User: What is the target, and where is its binding site?

Reply: It is a DUF1573 domain-containing protein from Flavobacterium, possibly just one domain of it. The site spans several strands, neighbouring loops and a helical stretch near the C-terminus.

User: Here is the target: MKKIVLGSFLLASLAACSNKPEVAEMKFETEVVKVDTINQGDVIDTAFVFTNTGNADLIIKSAKASCGCTVADYPKEAVAPGQIGKVYAKFNSSGKRGKSIKTITIEANTSKPFTFLKIETFIKSPKATIAASSDTLKKRPSNSLKSKILKPVK

And the starting design, a 92-residue minibinder: SEYERYFRLMRRRIRRQERRFFRRLRRMRISDERKERIAEGINYYILKLRLMNQPFAEMVEKRANDDDLDDAIETLEREYRKALRRMRRLFQ

The predicted pose of the binder on its target:
């Protein structure tokens, strides 16, 4: 058997490669939604619109918010190349106040596997609580921070 | 600030875990192909943690309220522990 066939097969394989692997890409119209000041208890309900600008089906594996007061919903079906998808976010502002930044982490089968979406707003507290007094002066001792960061590494 | 310090320390914690997992992988007596698959898994979870830590740290610069910062820290700590469990499973 002539070795020409084996050599041609290897060369043909290398020459036939387009070097364009199939990959999904997720391009959002905006990754930040800025909402004007809201009253405590208001619900923000918004959507982040994206296009699959890649050449493979786009699969969102998860969408996780920075807090339990924010719910992220996303397409569970694959988003074909060139198609549009939406990530919905609801944020309930009950019990919250001040400048609010909520982050949603999207995990997907894209070349950059993680994308971060933000909702930015300001939450007015009710006037009836005398908010200008002791609560604004109370720089919280870092009890909650200490309990979250003082876990010794084993 | 205390929040700024937390996110700096978390960045160091993530880097230390990356080094620990790759050191463990280097010592394993397994095929190069399996080592490469495990390395890809470690890189994936370490990248996730780094990319979560950065935008949460930016919330401090933007003066997000303490409730949002506390919630972000709680989420990051939970995801950190999950990532460690997932990376440990890669070796099984």
């Amino acid at each position: 058997m002539k070795k020409i066939v084996l050599g041609s097969f290897l060369l043909a394989s290398l020459a036939a490669c387009s070097n364009k692997p199939e990959v999904a890409e997720m391009k959002f119209e905006t990754e930040v939604v800025k909402v004007d000041t809201i009253n405590q208890g208001d619900v923000i309900d918004t959507a982040f619109v994206f296009t699959n600008t890649g050449n493979a089906d786009l699969i969102i594996k998860s969408a996780k918010a920075s807090c339990g007061c924010t719910v992220a919903d996303y397409p569970k079906e694959a988003v074909a190349p060139g198609q549009i998808g939406k990530v919905y976010a609801k944020f309930n502002s009950s019990g919250k106040r001040g400048k609010s930044i909520k982050t949603i982490t999207i995990e997907a089968n894209t070349s950059k596997p993680f994308t971060f979406l933000k909702i930015e707003t300001f939450i007015k507290s009710p006037k009836a609580t005398i908010a200008a007094s002791s609560d604004t002066l109370k720089k919280r001792p870092s009890n909650s921070l200490k309990s979250k960061i003082l876990k010794p590494v084993k | 600030s205390e929040y700024e310090r937390y996110f700096r320390l978390m960045r160091r914690r993530i880097r230390r875990q990356e080094r620990r997992f790759f050191r463990r992988l280097r010592r394993m007596r397994i095929s190069d192909e399996r080592k490469e698959r495990i390395a890809e898994g470690i890189n994936y979870y370490i990248l996730k943690l780094r990319l979560m830590n950065q935008p949460f740290a930016e919330m401090v610069e933007k003066r997000a309220n303490d409730d949002d910062l506390d919630d972000a820290i709680e989420t990051l700590e939970r995801e950190y522990r999950k990532a460690l469990r997932r990376m440990r499973r890669l070796f099984q």

How do they fit together?

Reply: All structures and binding effects here are model predictions, with no assay behind them. The binder's second helix lies across target Phe114, Phe116 and Ile101. The following loop and third helix meet the target around Ser66 and from Lys96 to Lys102, while the first helix reaches its C-terminal stretch.

User: Would you expect L51R to loosen this binder's hold on the target?

Reply: No, the predicted hold is about unchanged, so the starting design remains the current lead. Leu51, in the binder's second helix, rests against target Phe114 and Phe116. Arginine keeps only Phe114, but its long carbon stem may partly stand in for leucine.

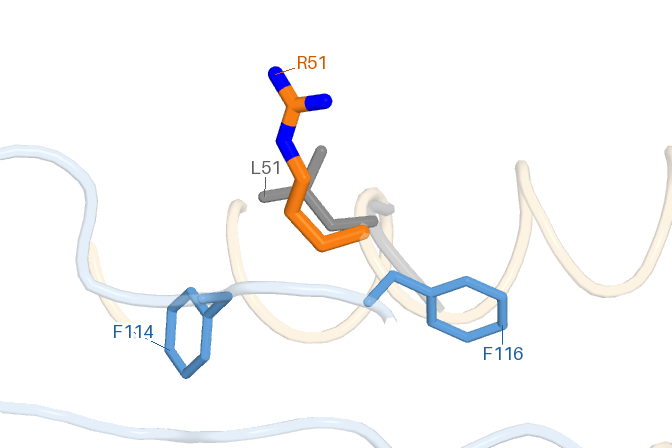
L51R beside target Phe114 and Phe116, with the old side chain gray, the new one orange and target residues blue. Dashes in these pictures mark polar contacts in a single prediction; the text follows the consensus of the predictions, so the two can differ.

User: Assume E58H and E74D are introduced together. Is binding predicted to drop?

Reply: Yes, it is predicted to drop. In the second helix, Glu58 forms a salt bridge with target Lys118, which histidine only grazes. In the third, Asp74 gains a bridge to target Lys148. The lost bridge may outweigh the new one, but this mutant cannot separate the two mutations.

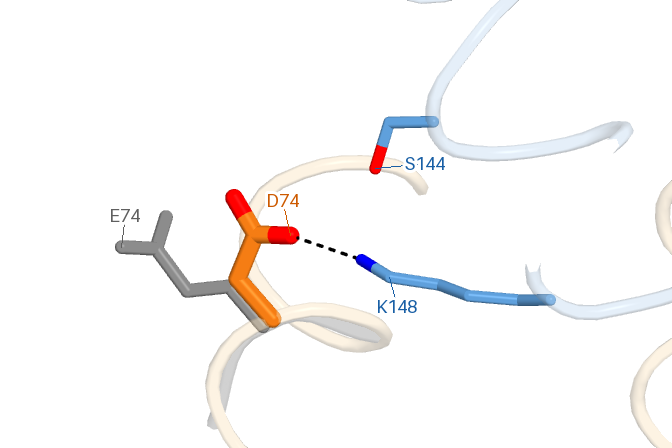
E74D with target Ser144 and Lys148.

User: Could you check whether D68A with D71Y gives the target a stronger partner than the current lead?

Reply: No, a far weaker one is predicted. Early in the third helix, Asp68 hydrogen-bonds to target Ser100 and the Ile101 backbone and pairs with Lys102. Binder Asp71 touches target Cys67 and pairs with Lys96. The mutant cannot be placed reliably, plausibly because this polar network depends on the acids, though neither mutation can be blamed alone.

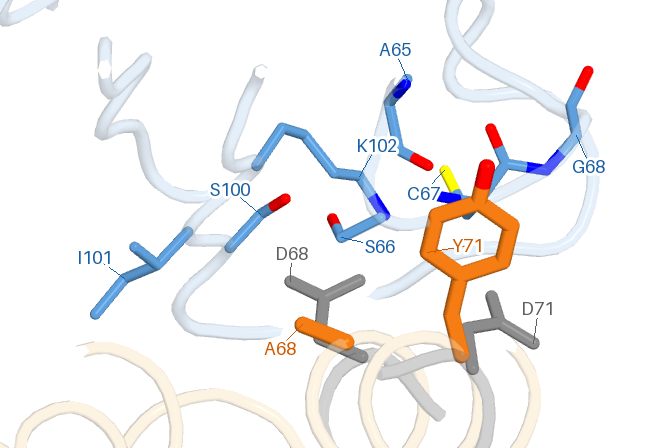
D68A and D71Y overlaid on the earlier pose, with target Ser66, Cys67, Ser100, Ile101 and Lys102.

User: Would you expect E79D to loosen the hold?

Reply: No, the modelled hold is much the same. Glu79, in the binder's third helix, only brushes target Lys64, and the shorter aspartate makes no lasting contact, so there seems little to lose.

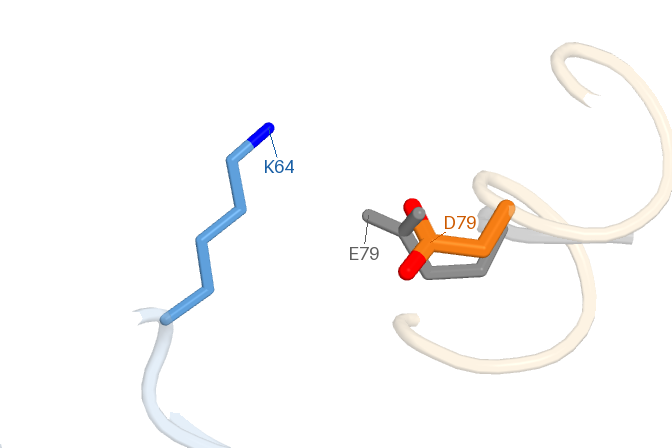
E79D near target Lys64.

User: Suppose L47F is introduced. Is binding predicted to drop?

Reply: Yes, predicted binding falls. Leu47, in the second helix, sits against target Pro113, and phenylalanine reaches Phe114 as well. However, binder Tyr44, Met52 and Asn65 lose their packing with target Glu107, Phe116 and Lys99, respectively. The bulkier ring may disturb how the helix is seated.

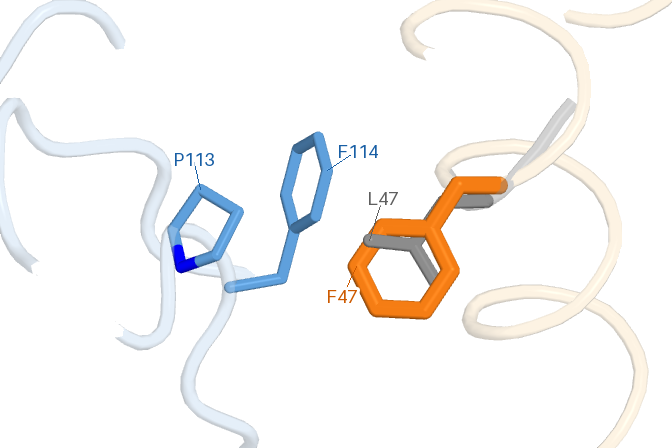
L47F with target Pro113 and Phe114.

User: Does K48W give the target a stronger partner than the current lead?

Reply: No, an equivalent one is predicted. Lys48, in the second helix, leans on target Phe114. Tryptophan keeps that and adds target Lys64 and Thr105, and a backbone hydrogen bond appears between binder Ala72 and target Ser66. Binder Met52 leaves target Phe116, however, so the changes may cancel.

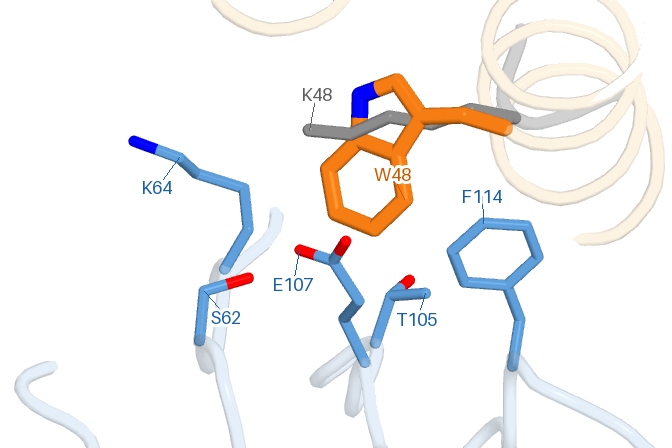
K48W with target Lys64, Thr105, Glu107 and Phe114.

User: Would you expect T75S to loosen the hold?

Reply: No, it is predicted to tighten it, and this mutant becomes the current lead. Thr75, in the third helix, nestles against target Ser66 and hydrogen-bonds to its backbone, whereas serine hardly reaches it. Binder Tyr44 and Lys62 also give up some contact, so the contacts do not explain the gain.

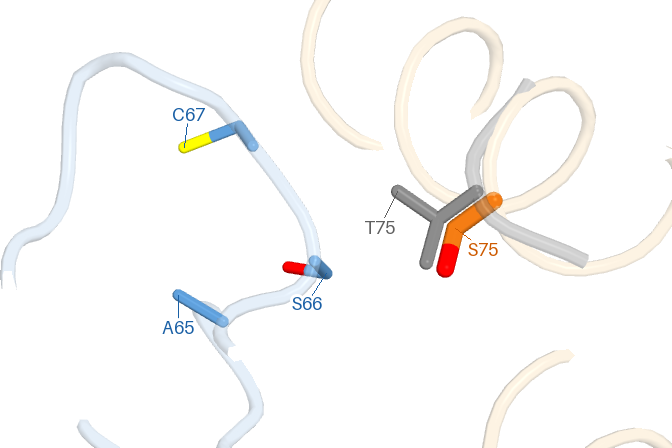
T75S with target Ala65, Ser66 and Cys67.

User: Assume E40R and K82L are added. Is binding predicted to drop?

Reply: No, it is predicted to rise, and both mutations join the current lead. Position 40, in the second helix, has no persistent contact with either side chain. Lys82, in the third, sits near target Lys64, and leucine removes that like-charge pairing. Less repulsion could help, but binder Lys48 now approaches the same lysine, and neither mutation is tested alone.

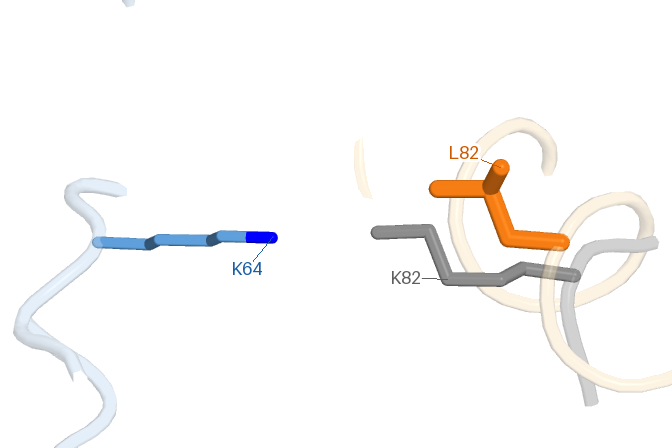
K82L near target Lys64.

User: Could you check whether R78E makes a stronger partner than the current lead?

Reply: No, it is computed to be about equivalent. Neither arginine nor glutamate at this third-helix position engages the target consistently, which may be why reversing the charge matters so little.

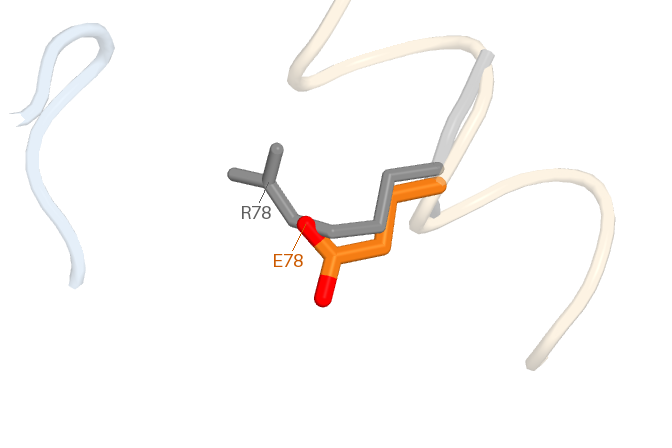
R78E, with no target residue close enough to draw.

User: Would you expect D71N to loosen the hold?

Reply: Yes, the predicted hold is far looser, with no dependable binding arrangement. Binder Asp71 touches target Cys67 and forms a salt bridge with Lys96. Asparagine is similar in size but neutral, which suggests the negative charge matters. That also fits the mutant combining D68A and D71Y.

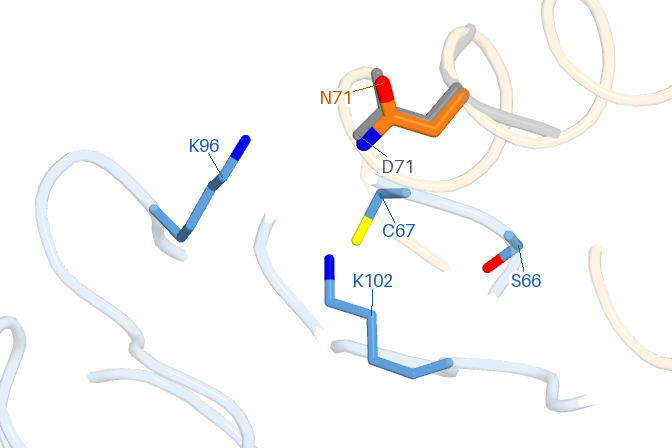
D71N overlaid on the earlier pose, with target Ser66, Cys67, Lys96 and Lys102.

User: Suppose P55V is introduced. Is binding predicted to drop?

Reply: No, it is predicted to rise sharply, and the mutation is carried into the current lead. Proline and valine both sit against target Phe116, while binder Phe56 and Tyr3 actually lose some packing, so contacts alone do not account for it. Proline lacks the backbone NH used in helical hydrogen bonding, so valine may steady the second helix while keeping a nonpolar surface against the ring.

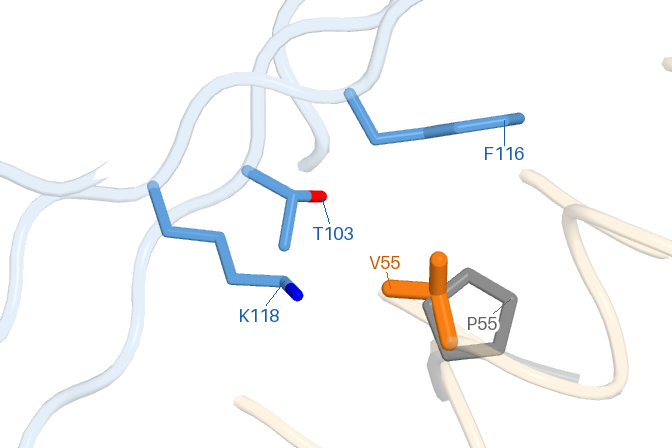
P55V with target Thr103, Phe116 and Lys118.

User: Does L51D give the target a stronger partner than the current lead?

Reply: No, a weaker one is predicted. Of leucine's partners, aspartate keeps target Phe116 but loses Phe114, and binder Lys48 loses its salt bridge to target Glu107. Since arginine is tolerated here, the likely problem is a short, acidic side chain that covers aromatic rings poorly.

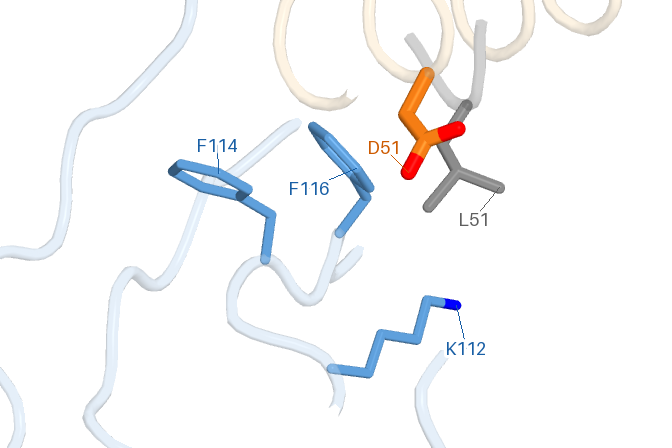
L51D with target Lys112, Phe114 and Phe116.

User: Would you expect S75F to loosen the hold?

Reply: No, the predicted hold stays about level, so serine is kept. Where serine skims target Ser66, phenylalanine lies against both Ser66 and Lys64. Binder Phe56 regains target Ser66 and Thr103, and binder Asp71 regains its bridge to target Lys96. As with T75S, the amount of contact here is a poor guide to the outcome.

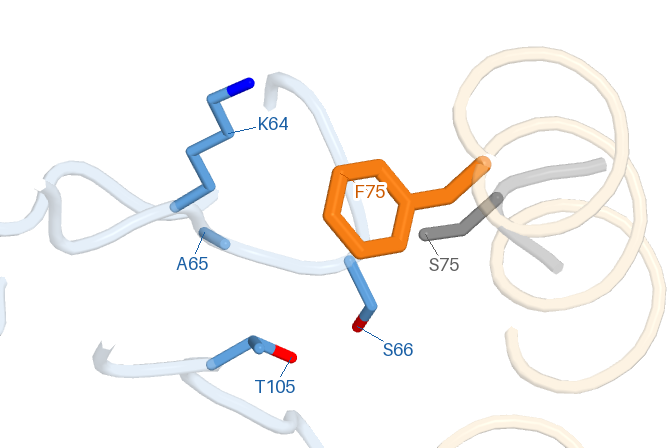
S75F with target Lys64, Ala65, Ser66 and Thr105.

User: Assume Y3W is introduced. Is binding predicted to drop?

Reply: No, it is predicted to stay level. In the current lead, first-helix Tyr3 hydrogen-bonds to target Lys146. Tryptophan loses that and just grazes target Lys139, while binder Phe56 picks up target Ser66 and Thr103. The hydrogen bond appears dispensable, or its loss is offset.

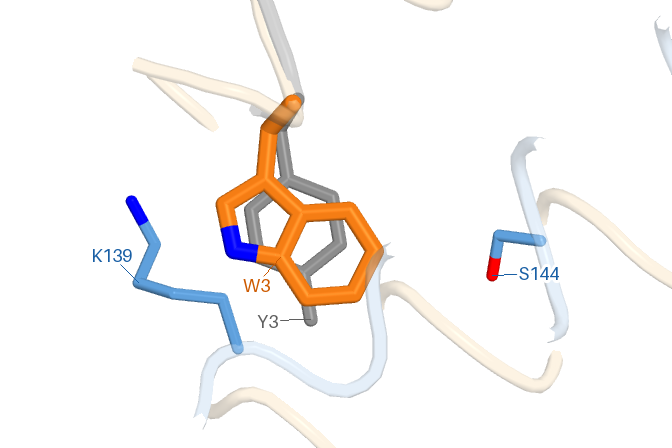
Y3W with target Lys139 and Ser144, the old binder overlaid on the new pose.

User: Could you check whether L51M makes a stronger partner than the current lead?

Reply: No, the prediction is for an equivalent one. Methionine touches target Phe114 and Phe116 just as leucine does, consistent with one sizeable nonpolar side chain substituting for another.

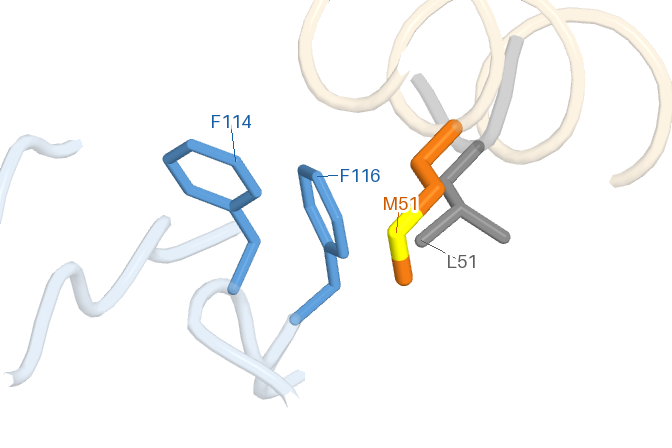
L51M with target Phe114 and Phe116.

User: Would you expect E77P to loosen the hold?

Reply: Yes, it is predicted to loosen it greatly, leaving the binder's position uncertain. Binder Glu77 has only a glancing contact with target Ile149, so losing that is an unlikely cause. More probably, proline disrupts the third helix, which carries Asp68 and Asp71.

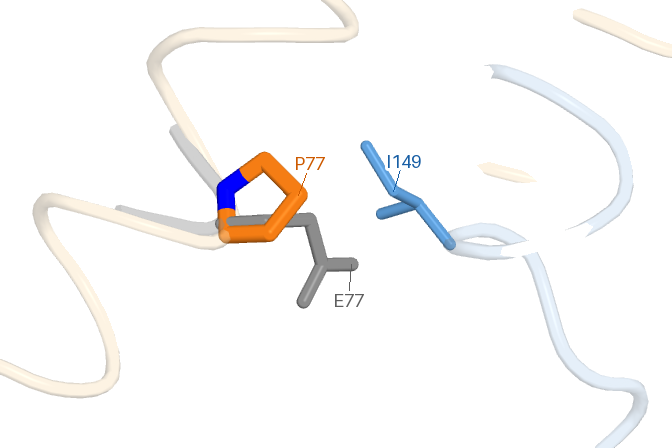
E77P overlaid on the earlier pose, near target Ile149.

User: Suppose R5D is introduced. Is binding predicted to drop?

Reply: No, predicted binding stays much the same. Neither side chain at this first-helix position keeps hold of the target. Binder Arg13 loses touch with target Val153, as it also does with L51M, apparently at little cost.

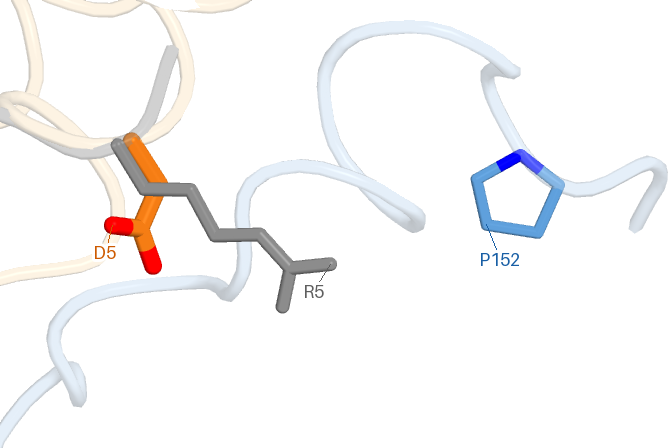
R5D near target Pro152.

User: Which design comes out best overall?

Reply: The one carrying E40R, P55V, T75S and K82L. It is predicted to bind far better than the starting design, and its interface is modelled with confidence.

Its sequence is: SEYERYFRLMRRRIRRQERRFFRRLRRMRISDERKERIARGINYYILKLRLMNQVFAEMVEKRANDDDLDDAIESLEREYRLALRRMRRLFQ

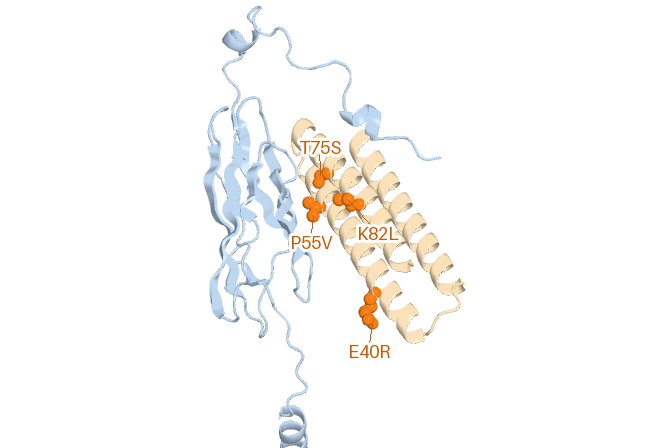
The whole final complex, with the target pale blue, the binder pale orange and side chains that differ from the start as orange spheres.

User: What does this target want from a binder?

Reply: The predictions favor a mostly nonpolar second-helix face over target Pro113, Phe114 and Phe116, supplied by binder Tyr44, Leu47, Leu51, Met52 and Val55. Position 47 does better with leucine than phenylalanine, 51 accepts leucine, methionine or arginine but suffers with aspartate, and 55 strongly prefers valine to proline.

They also favor acids facing the target's lysines. The clearest case is binder Asp71, although its bridge to target Lys96 comes and goes and is absent from the final model. Binder Asp68 and Glu58 pair with target Lys102 and Lys118 and look worth keeping, but each is changed only alongside another mutation. Binder Asn65 hydrogen-bonds to the backbone of target Arg97 and Lys99, a contact whose importance is untested.

Serine is preferred to threonine at binder position 75, and Arg40 with Leu82 is favored as a pair. The predictions argue against neutralizing Asp71, placing proline within the contacting helices, or adding bulk merely to gain contact.